# Side-chain swaps in a minibinder against a SnoaL-like domain protein

The target is a bacterial SnoaL-like domain protein.

Target sequence: MVSNKVQRFLNSWKEGVIAIGKVYVNGGDYKKYAQEFISSHYAFSTEKVLFKPTFTKTKIFRNAQDEALSYFVKGDCEEDHGFALKPWEAITLKELNTIEENELIVAMGTLSFKPINLDQTTLVAFTFLLIDIDNALKIKVHHSSPVL

Starting binder: MSELVRNFRERALLLLRNYQFDDEDEFRKLIRYMLRNWFKRANRRERREIERIADAVIREFDEEYRRRNQ

Predicted starting complex, target first:
């Protein structure tokens, strides 16, 4: 049974990724949205964070905030195209498993990403290691891979 | 070129670069959806300019799509 805190985190993360892309195609300040999305969901400001995004090939790990930002909205990293700038119309949790030990929560599952105006979806397997910071869950470790 | 037009062009070209659309109409629908939203903020000259950009990007997509399916 998934706790309300974990469910709220996952919903917020999914909504954040969708909102970045929506703001992008609607002409708003998508980079500001992406900066706020990362600071709200990833523990970079207070913790060491380890991140392997789904589609990185050359700079595989994005363990600094600006490197993670570049993956989501295209910054200085050449291989990036902006994962959130697909844009996505919907993100659906397909499977979720959790382990809670002491103050750490591991969430592992699958997310289905649906682009705007395309029926074909992208299935991604994820692992989040979540920690509680000021009564909000934030990512300390994020690893993801495509499900082909 | 105004800032609005420049920004529209940049965003439309990025979408074209990510064209993994299996349905040949899906990209056109996305660009036209984007165009409608940007019209709300564009003046008459800017509307003509972003319409030309949208048409050019759609033509480039159509040509690339057809090349891949020959």
């Amino acid at each position: 049974m998934v706790s309300n805190k974990v469910q709220r985190f996952l919903n917020s993360w999914k909504e954040g990724v969708i909102a970045i892309g929506k703001v992008y195609v609607n002409g708003g300040d998508y980079k500001k949205y992406a900066q706020e999305f990362i600071s709200s969901h990833y523990a970079f400001s207070t913790e060491k964070v380890l991140f392997k995004p789904t589609f990185t090939k050359t700079k595989i790990f994005r363990n600094a905030q600006d490197e993670a930002l570049s993956y989501f909205v295209k910054g200085d990293c050449e291989e990036d195209h902006g994962f959130a700038l697909k844009p996505w119309e919907a993100i659906t949790l397909k499977e979720l498993n959790t382990i809670e030990e002491n103050e750490l929560i591991v969430a592992m599952g699958t997310l289905s990403f649906k682009p705007i105006n395309l029926d074909q979806t992208t299935l991604v397997a994820f692992t989040f290691l979540l920690i509680d910071i000021d009564n909000a869950l934030k990512i300390k470790v994020h690893h993801s891979s495509p499900v082909l | 070129m105004s800032e609005l037009v420049r920004n529209f062009r940049e965003r439309a070209l990025l979408l074209l670069r990510n064209y993994q659309f299996d349905d040949e109409d899906e990209f056109r629908k996305l660009i036209r959806y984007m165009l409608r939203n940007w019209f709300k903020r564009a003046n008459r000259r800017e509307r003509r300019e972003i319409e030309r950009i949208a048409d050019a990007v759609i033509r480039e997509f159509d040509e690339e799509y057809r090349r891949r399916n020959q």

All structures and binding outcomes here are computed predictions, and none was checked by experiment.

## The two binder helices and their connecting loop

Round 1 tried E10R on the starting design, which served as the first reference, and the swap was predicted to be neutral. Neither Glu10 nor Arg10 on helix 1 kept hold of the target, which probably explains why reversing the charge mattered so little.

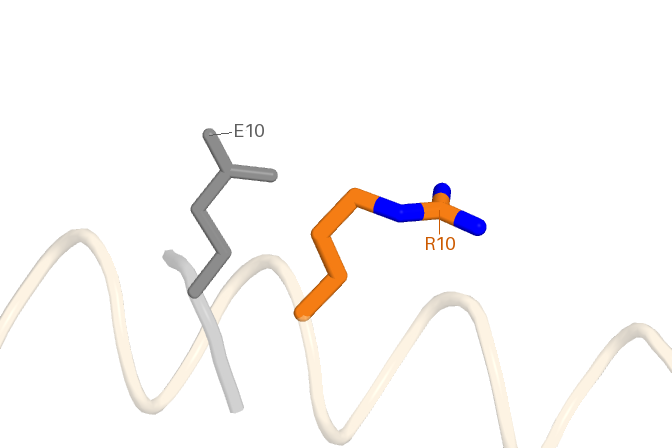
E10R, with no target residue near enough to draw; close-ups show the old side chain in gray, the new one in orange and target residues in blue. Here and below, any dashes link polar atoms that lie close in one sampled model; the text goes by what most predictions agree on, which may be fewer bonds.

In round 2, L30V left computed binding about the same. Val30 on helix 2 rested against target Pro87 as Leu30 had, so a shorter hydrophobic side chain apparently sufficed. The reference kept leucine.

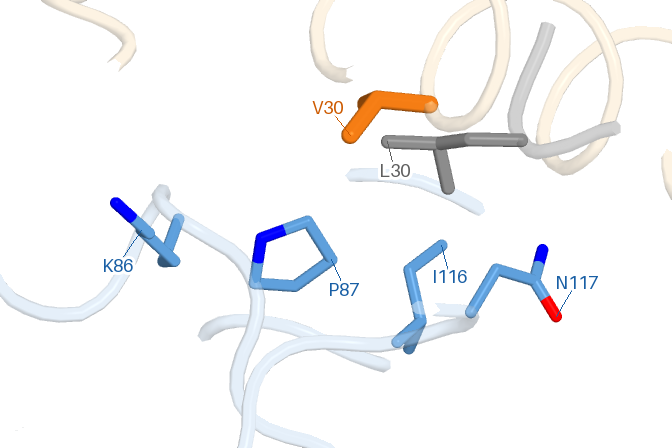
L30V beside target Lys86, Pro87, Ile116 and Asn117.

Round 3 combined E10K, Q20W and L30M, and the modelled interface deteriorated, with no reliable placement of the binder. In the reference, Glu10 had no stable contact, loop residue Gln20 grazed target Lys86, and Leu30 lay against target Pro87. A bulky tryptophan might have crowded the loop, but the three discarded swaps could not be judged separately.

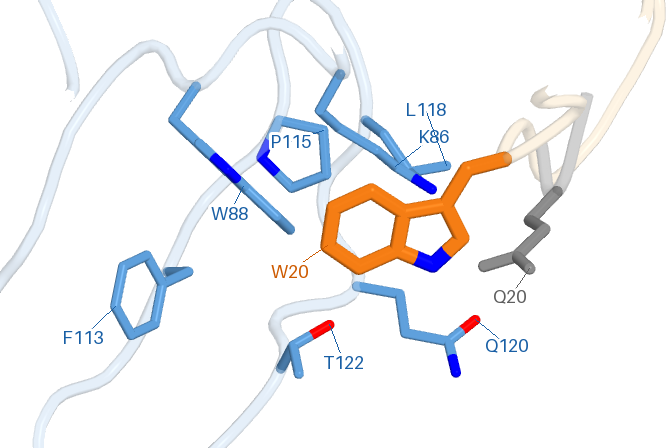
Q20W laid onto the earlier pose, near target Lys86, Trp88, Phe113 and Leu118.

With F21M in round 4, no real change in affinity was expected. Phe21 in the binder's loop had no lasting contact, and Met21 only brushed target Lys86, so the reference stood.

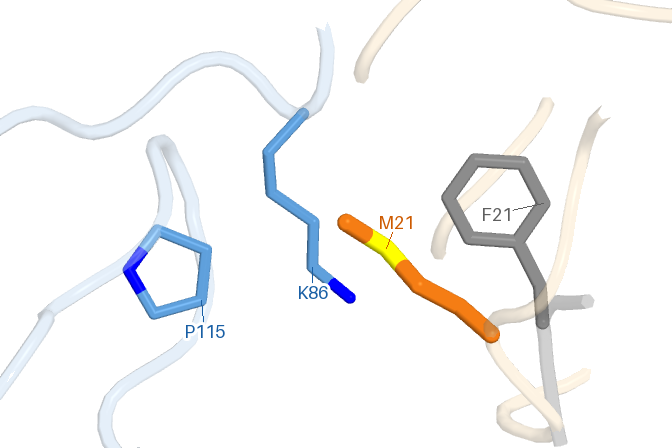
F21M near target Lys86 and Pro115, with the old binder laid onto the new pose.

Round 5 brought L14A, E26I and R41H together, and computed binding went down. No dependable pose emerged. Binder Leu14 had leaned on target Tyr24, Glu26 had touched target Leu118, and Arg41 had hydrogen-bonded to the backbone of target Asn26. Alanine offers less surface and histidine less reach, but any of the three could have contributed, and none was kept.

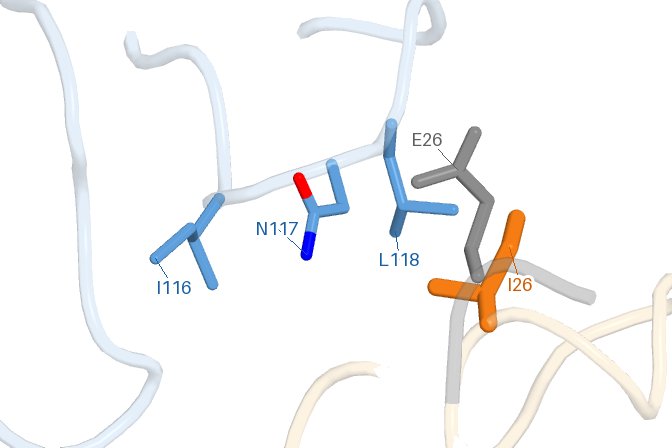
E26I beside target Ile116, Asn117 and Leu118.

## Around target His81, Pro87 and Leu118

L14I, in round 6, was predicted to be neutral and was not adopted. Ile14 only skimmed target Tyr24, where leucine had packed against it. Meanwhile binder Asn18 gained a hydrogen bond to the backbone of target His81, perhaps offsetting the looser fit.

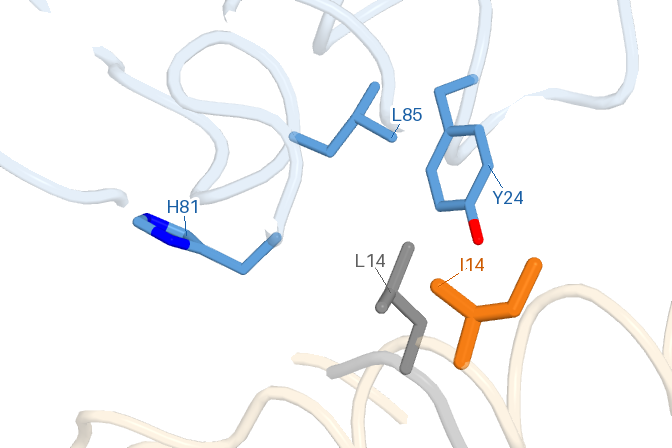
L14I with target Tyr24, His81 and Leu85.

Round 7 tested R17E, and the modelled interface was about as good as before. Position 17 on helix 1 had no persistent contact with either charge. Binder Asn18 picked up a hydrogen bond to target His81, but the reference did not change.

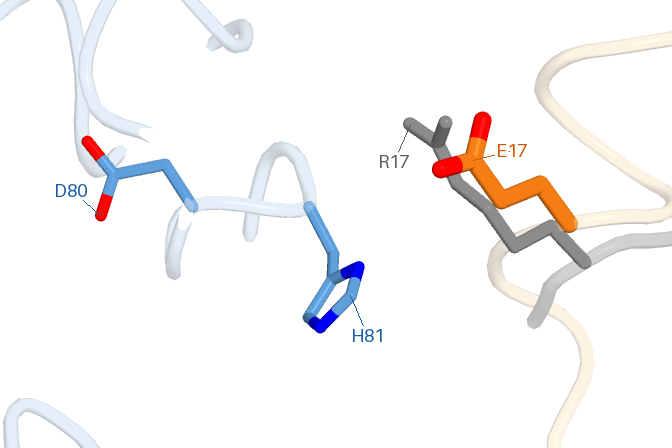
R17E near target Asp80 and His81.

For D22E in round 8, computed binding again held level. The extra methylene let this loop residue, previously out of steady contact, just reach target Leu118 and Gln120. The bond from binder Asn18 to the target His81 backbone also appeared, but the swap was left behind.

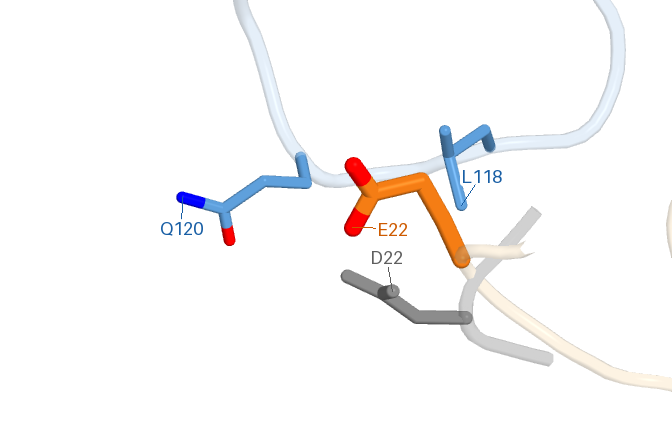
D22E near target Leu118 and Gln120.

Round 9's L30P was expected to reduce affinity and was dropped. Leu30 had sat against target Pro87, whereas the proline variant could not be placed with confidence. Since valine was tolerated, the likelier problem was the backbone: proline lacks the amide hydrogen that a helix needs, and may have distorted helix 2.

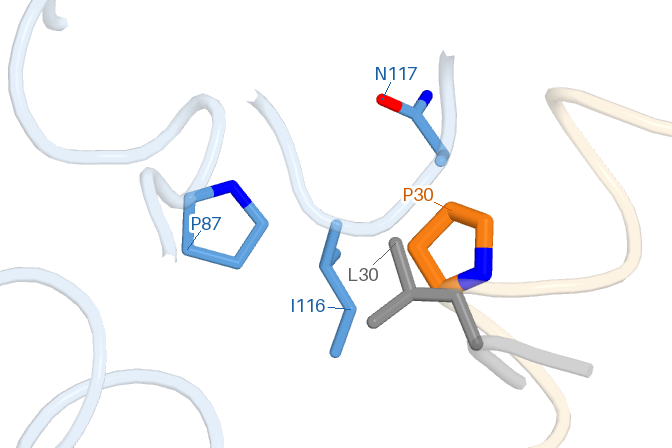
L30P with target Pro87, Ile116 and Asn117.

In round 10, F21R made little difference to predicted affinity. Like the phenylalanine, Arg21 found no steady partner, although binder Asn18 once more bonded to the target His81 backbone. The starting design remained the reference.

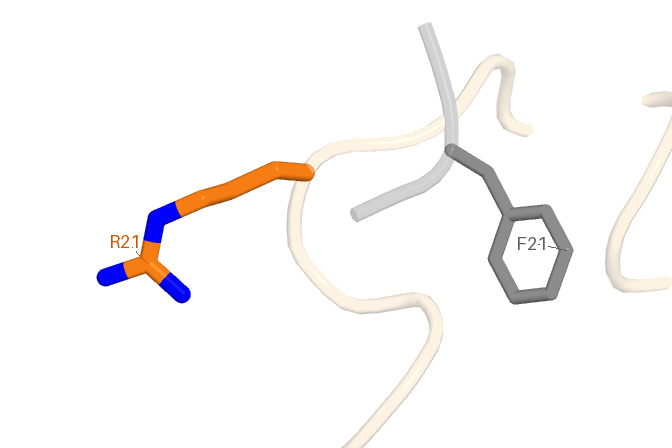
F21R, with the old binder laid onto the new pose and no target residue near enough to draw.

## The surfaces at target Tyr24 and Ile116

Round 11 tried L14F, which was expected to enhance affinity. Leu14 had packed only on target Tyr24, while Phe14 also reached target Lys74 and Leu85. The broad ring probably covered a patch that leucine and isoleucine left partly open. Further along helix 1, Asn7 gained a hydrogen bond to the backbone of target Gly27, and Arg11 to that of target Val23. This design became the reference.

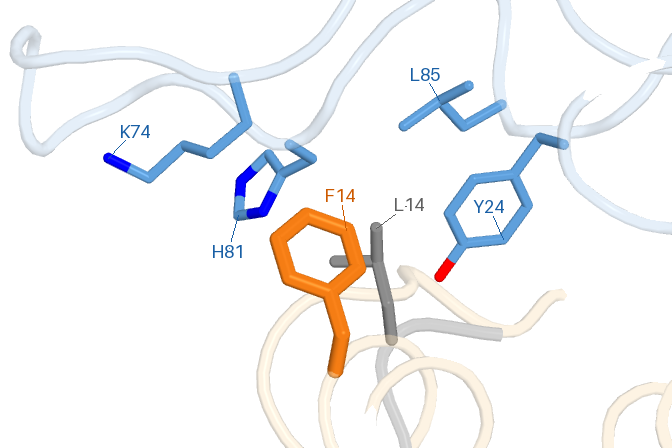
L14F among target Tyr24, Lys74, His81 and Leu85.

When round 12 combined R11M, F14L and D22N, computed binding went down sharply and no trustworthy pose remained. Binder Arg11 had hydrogen-bonded to the backbone of target Val23, Tyr24, Gly27 and Gly28, and had packed on Tyr24, Gly27 and Tyr30. Methionine cannot replace those guanidinium bonds. F14L also removed the newly added ring, while Asp22 had merely grazed target Lys86. Losing Arg11 was a plausible cause, since leucine at 14 had supported a pose earlier, but it was not tested alone. The set was rejected.

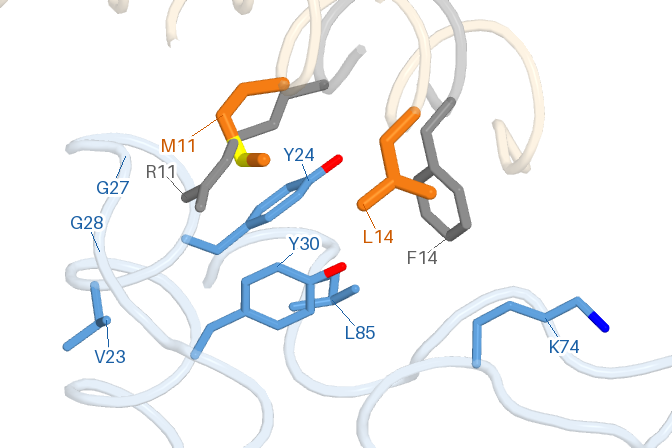
R11M and F14L with target Val23, Tyr24, Gly27, Gly28, Tyr30, Lys74 and Leu85.

Y33K, in round 13, was predicted to be strongly deleterious and was discarded. Tyr33 on helix 2 had lain against target Ile116, and with lysine the binder had no convincing placement. A flexible, charged chain was presumably a poor substitute for a ring on that hydrophobic surface.

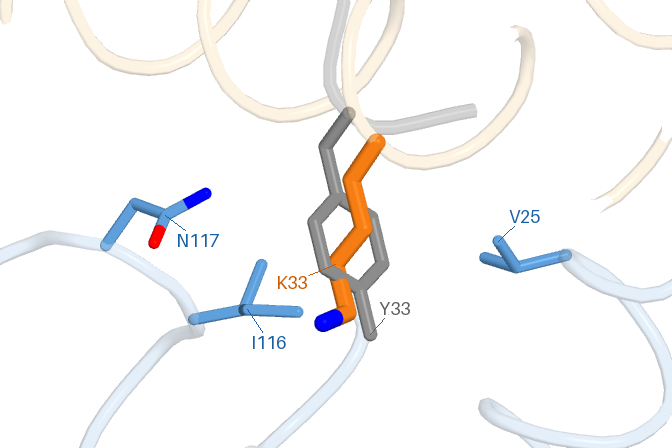
Y33K near target Val25, Ile116 and Asn117.

## The region of target His81 and Lys86

Round 14 introduced L16K, N18E and M34L, and the modelled interface improved. Binder Asn18 had made a backbone hydrogen bond with target His81, while the longer Glu18 both hydrogen-bonded to that residue and packed against it. Leu34 kept methionine's contact with target Val25, and position 16 stayed out of steady contact.

Elsewhere, binder Phe21 settled against target Lys86 and binder Asn37 against target Val25. Binder Asn7 and Arg11 lost their bonds to the target Gly27 backbone, and Arg11 also lost its bond to Val23. Glu18 offered the most visible explanation for the gain, but no variant isolated it. All three swaps entered the reference.

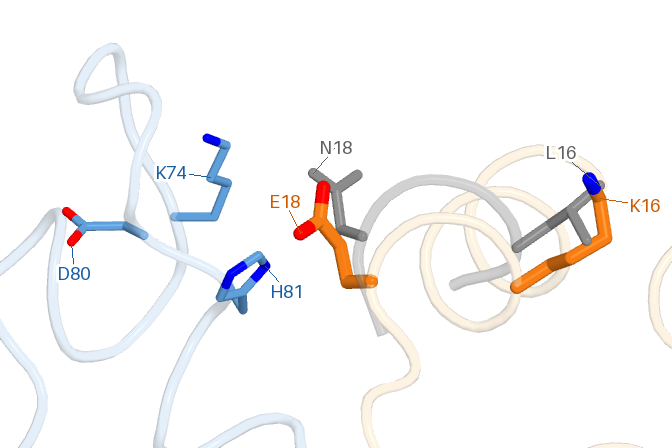
N18E and L16K near target Lys74, Asp80 and His81.

In round 15, F21R, E26D and K29R together were expected to reduce affinity greatly. Binder Phe21 had by now been packing on target Lys86, Pro115 and Leu118. Arg21 instead bonded to the Lys86 backbone, bringing positive charges close together. Binder Asp26 traded glutamate's contact with target Leu118 for a salt bridge to Lys86. Binder Arg29 touched target Asn117 and Leu118 but lacked lysine's backbone hydrogen bond with Asn117.

The pose shifted, giving binder Leu15, Tyr33 and Asn37 new contacts, while Arg11 lost its packing and backbone bond with target Tyr24 and its bond to Gly28. The salt bridge apparently could not make up for this, and the reference was retained. F21R alone had been neutral in round 10, so the partner swaps or the changed background probably mattered.

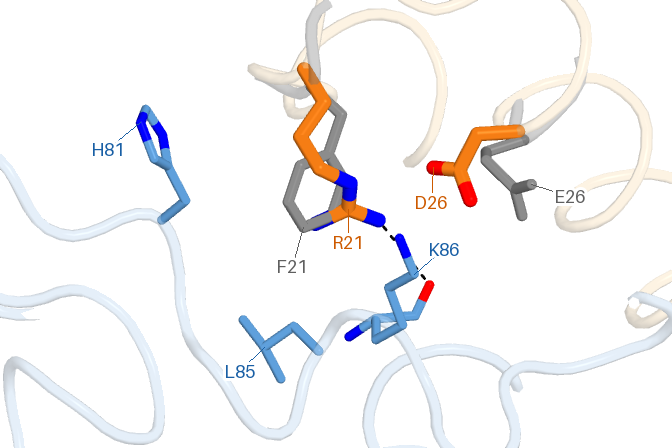
F21R and E26D near target His81, Leu85 and Lys86, with the old binder laid onto the new pose.

## Along target Tyr24 to Gly27 and across to His81

With W38M in round 16, computed binding went up. Met38 on helix 2 packed on target Gly27 as tryptophan had, and binder Asn7 and Arg11 regained their hydrogen bonds to the Gly27 backbone. The slimmer, more flexible side chain may have let this target loop sit better against helix 1. The swap was carried into the reference.

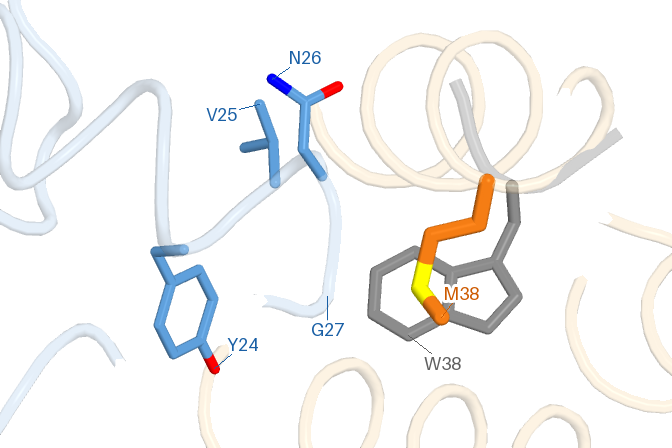
W38M beside target Tyr24, Val25, Asn26 and Gly27.

Round 17 grouped R9K, E18N and Y19F, and the modelled interface deteriorated severely, leaving the pose unresolved. Only binder Glu18 had been in steady contact, bonding to and packing on target His81. Yet earlier designs had held a pose with Asn18, so the contacts did not fully explain the drop. The swaps at Arg9 and Tyr19 might have affected the binder's own structure. None was retained.

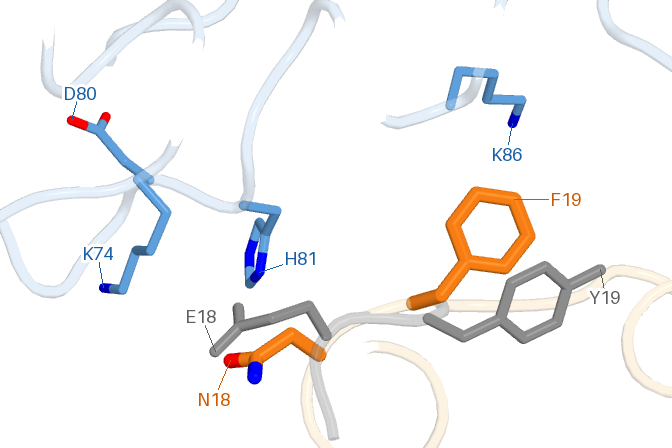
E18N and Y19F laid onto the earlier pose, near target Lys74, Asp80, His81 and Lys86.

In round 18, L15M was predicted to be highly deleterious and was not kept. Met15 on helix 1 still packed on target Tyr24, as leucine had, while binder Lys29 lost its backbone hydrogen bond with target Asn117. That modest change did not readily account for so large a fall.

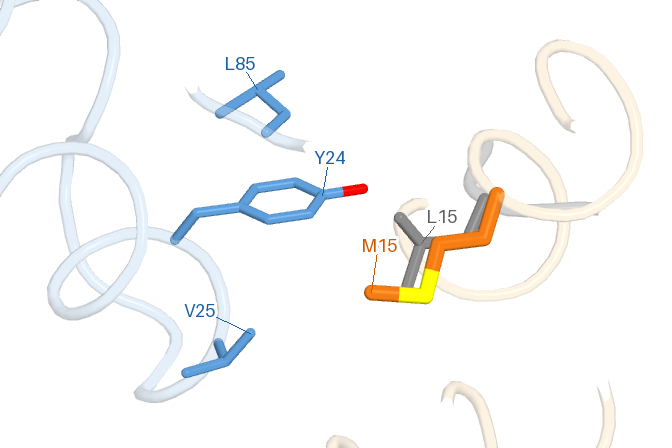
L15M with target Tyr24, Val25 and Leu85.

## The whole interface

The best design was the reference from round 16, carrying L14F, L16K, N18E, M34L and W38M. Its modelled interface was confident and far better than that of the starting design.

Final binder: MSELVRNFRERALFLKREYQFDDEDEFRKLIRYLLRNMFKRANRRERREIERIADAVIREFDEEYRRRNQ

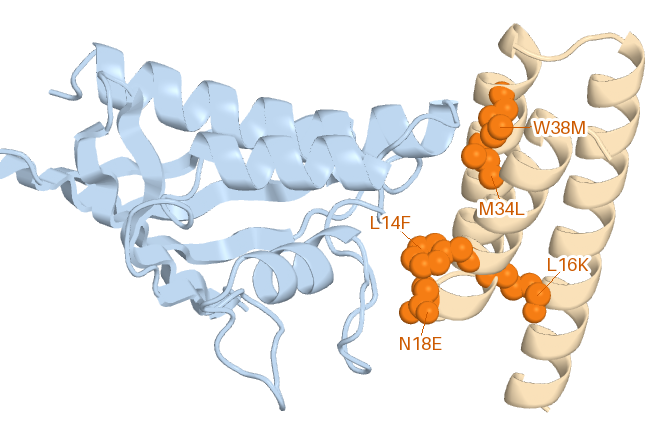
The final complex, with the target in pale blue, the binder in pale orange and side chains that differ from the start as orange spheres.

On helix 1, the predictions favor a binder that surrounds target Tyr24. That means an aromatic ring at 14 that also reaches target Lys74 and Leu85, and leucine at 15. It also means Arg11, supported by Asn7, donating hydrogen bonds to the target backbone around Gly27. Glutamate at 18 appears to suit target His81, although its benefit was seen only alongside other swaps.

On helix 2, they favor Tyr33 against target Val25 and Ile116, a hydrophobic residue such as leucine at 34 against Val25, and methionine over tryptophan at 38 against Gly27. Leucine or valine at 30 suits target Pro87, while binder Glu26 and Lys29 meet target Leu118 and Asn117.

The predictions argue against proline at 30, lysine at 33, methionine at 15, and combinations that remove or displace Arg11. Charge reversals at binder positions 10 and 17, which lacked steady target contacts, offered no computed gain.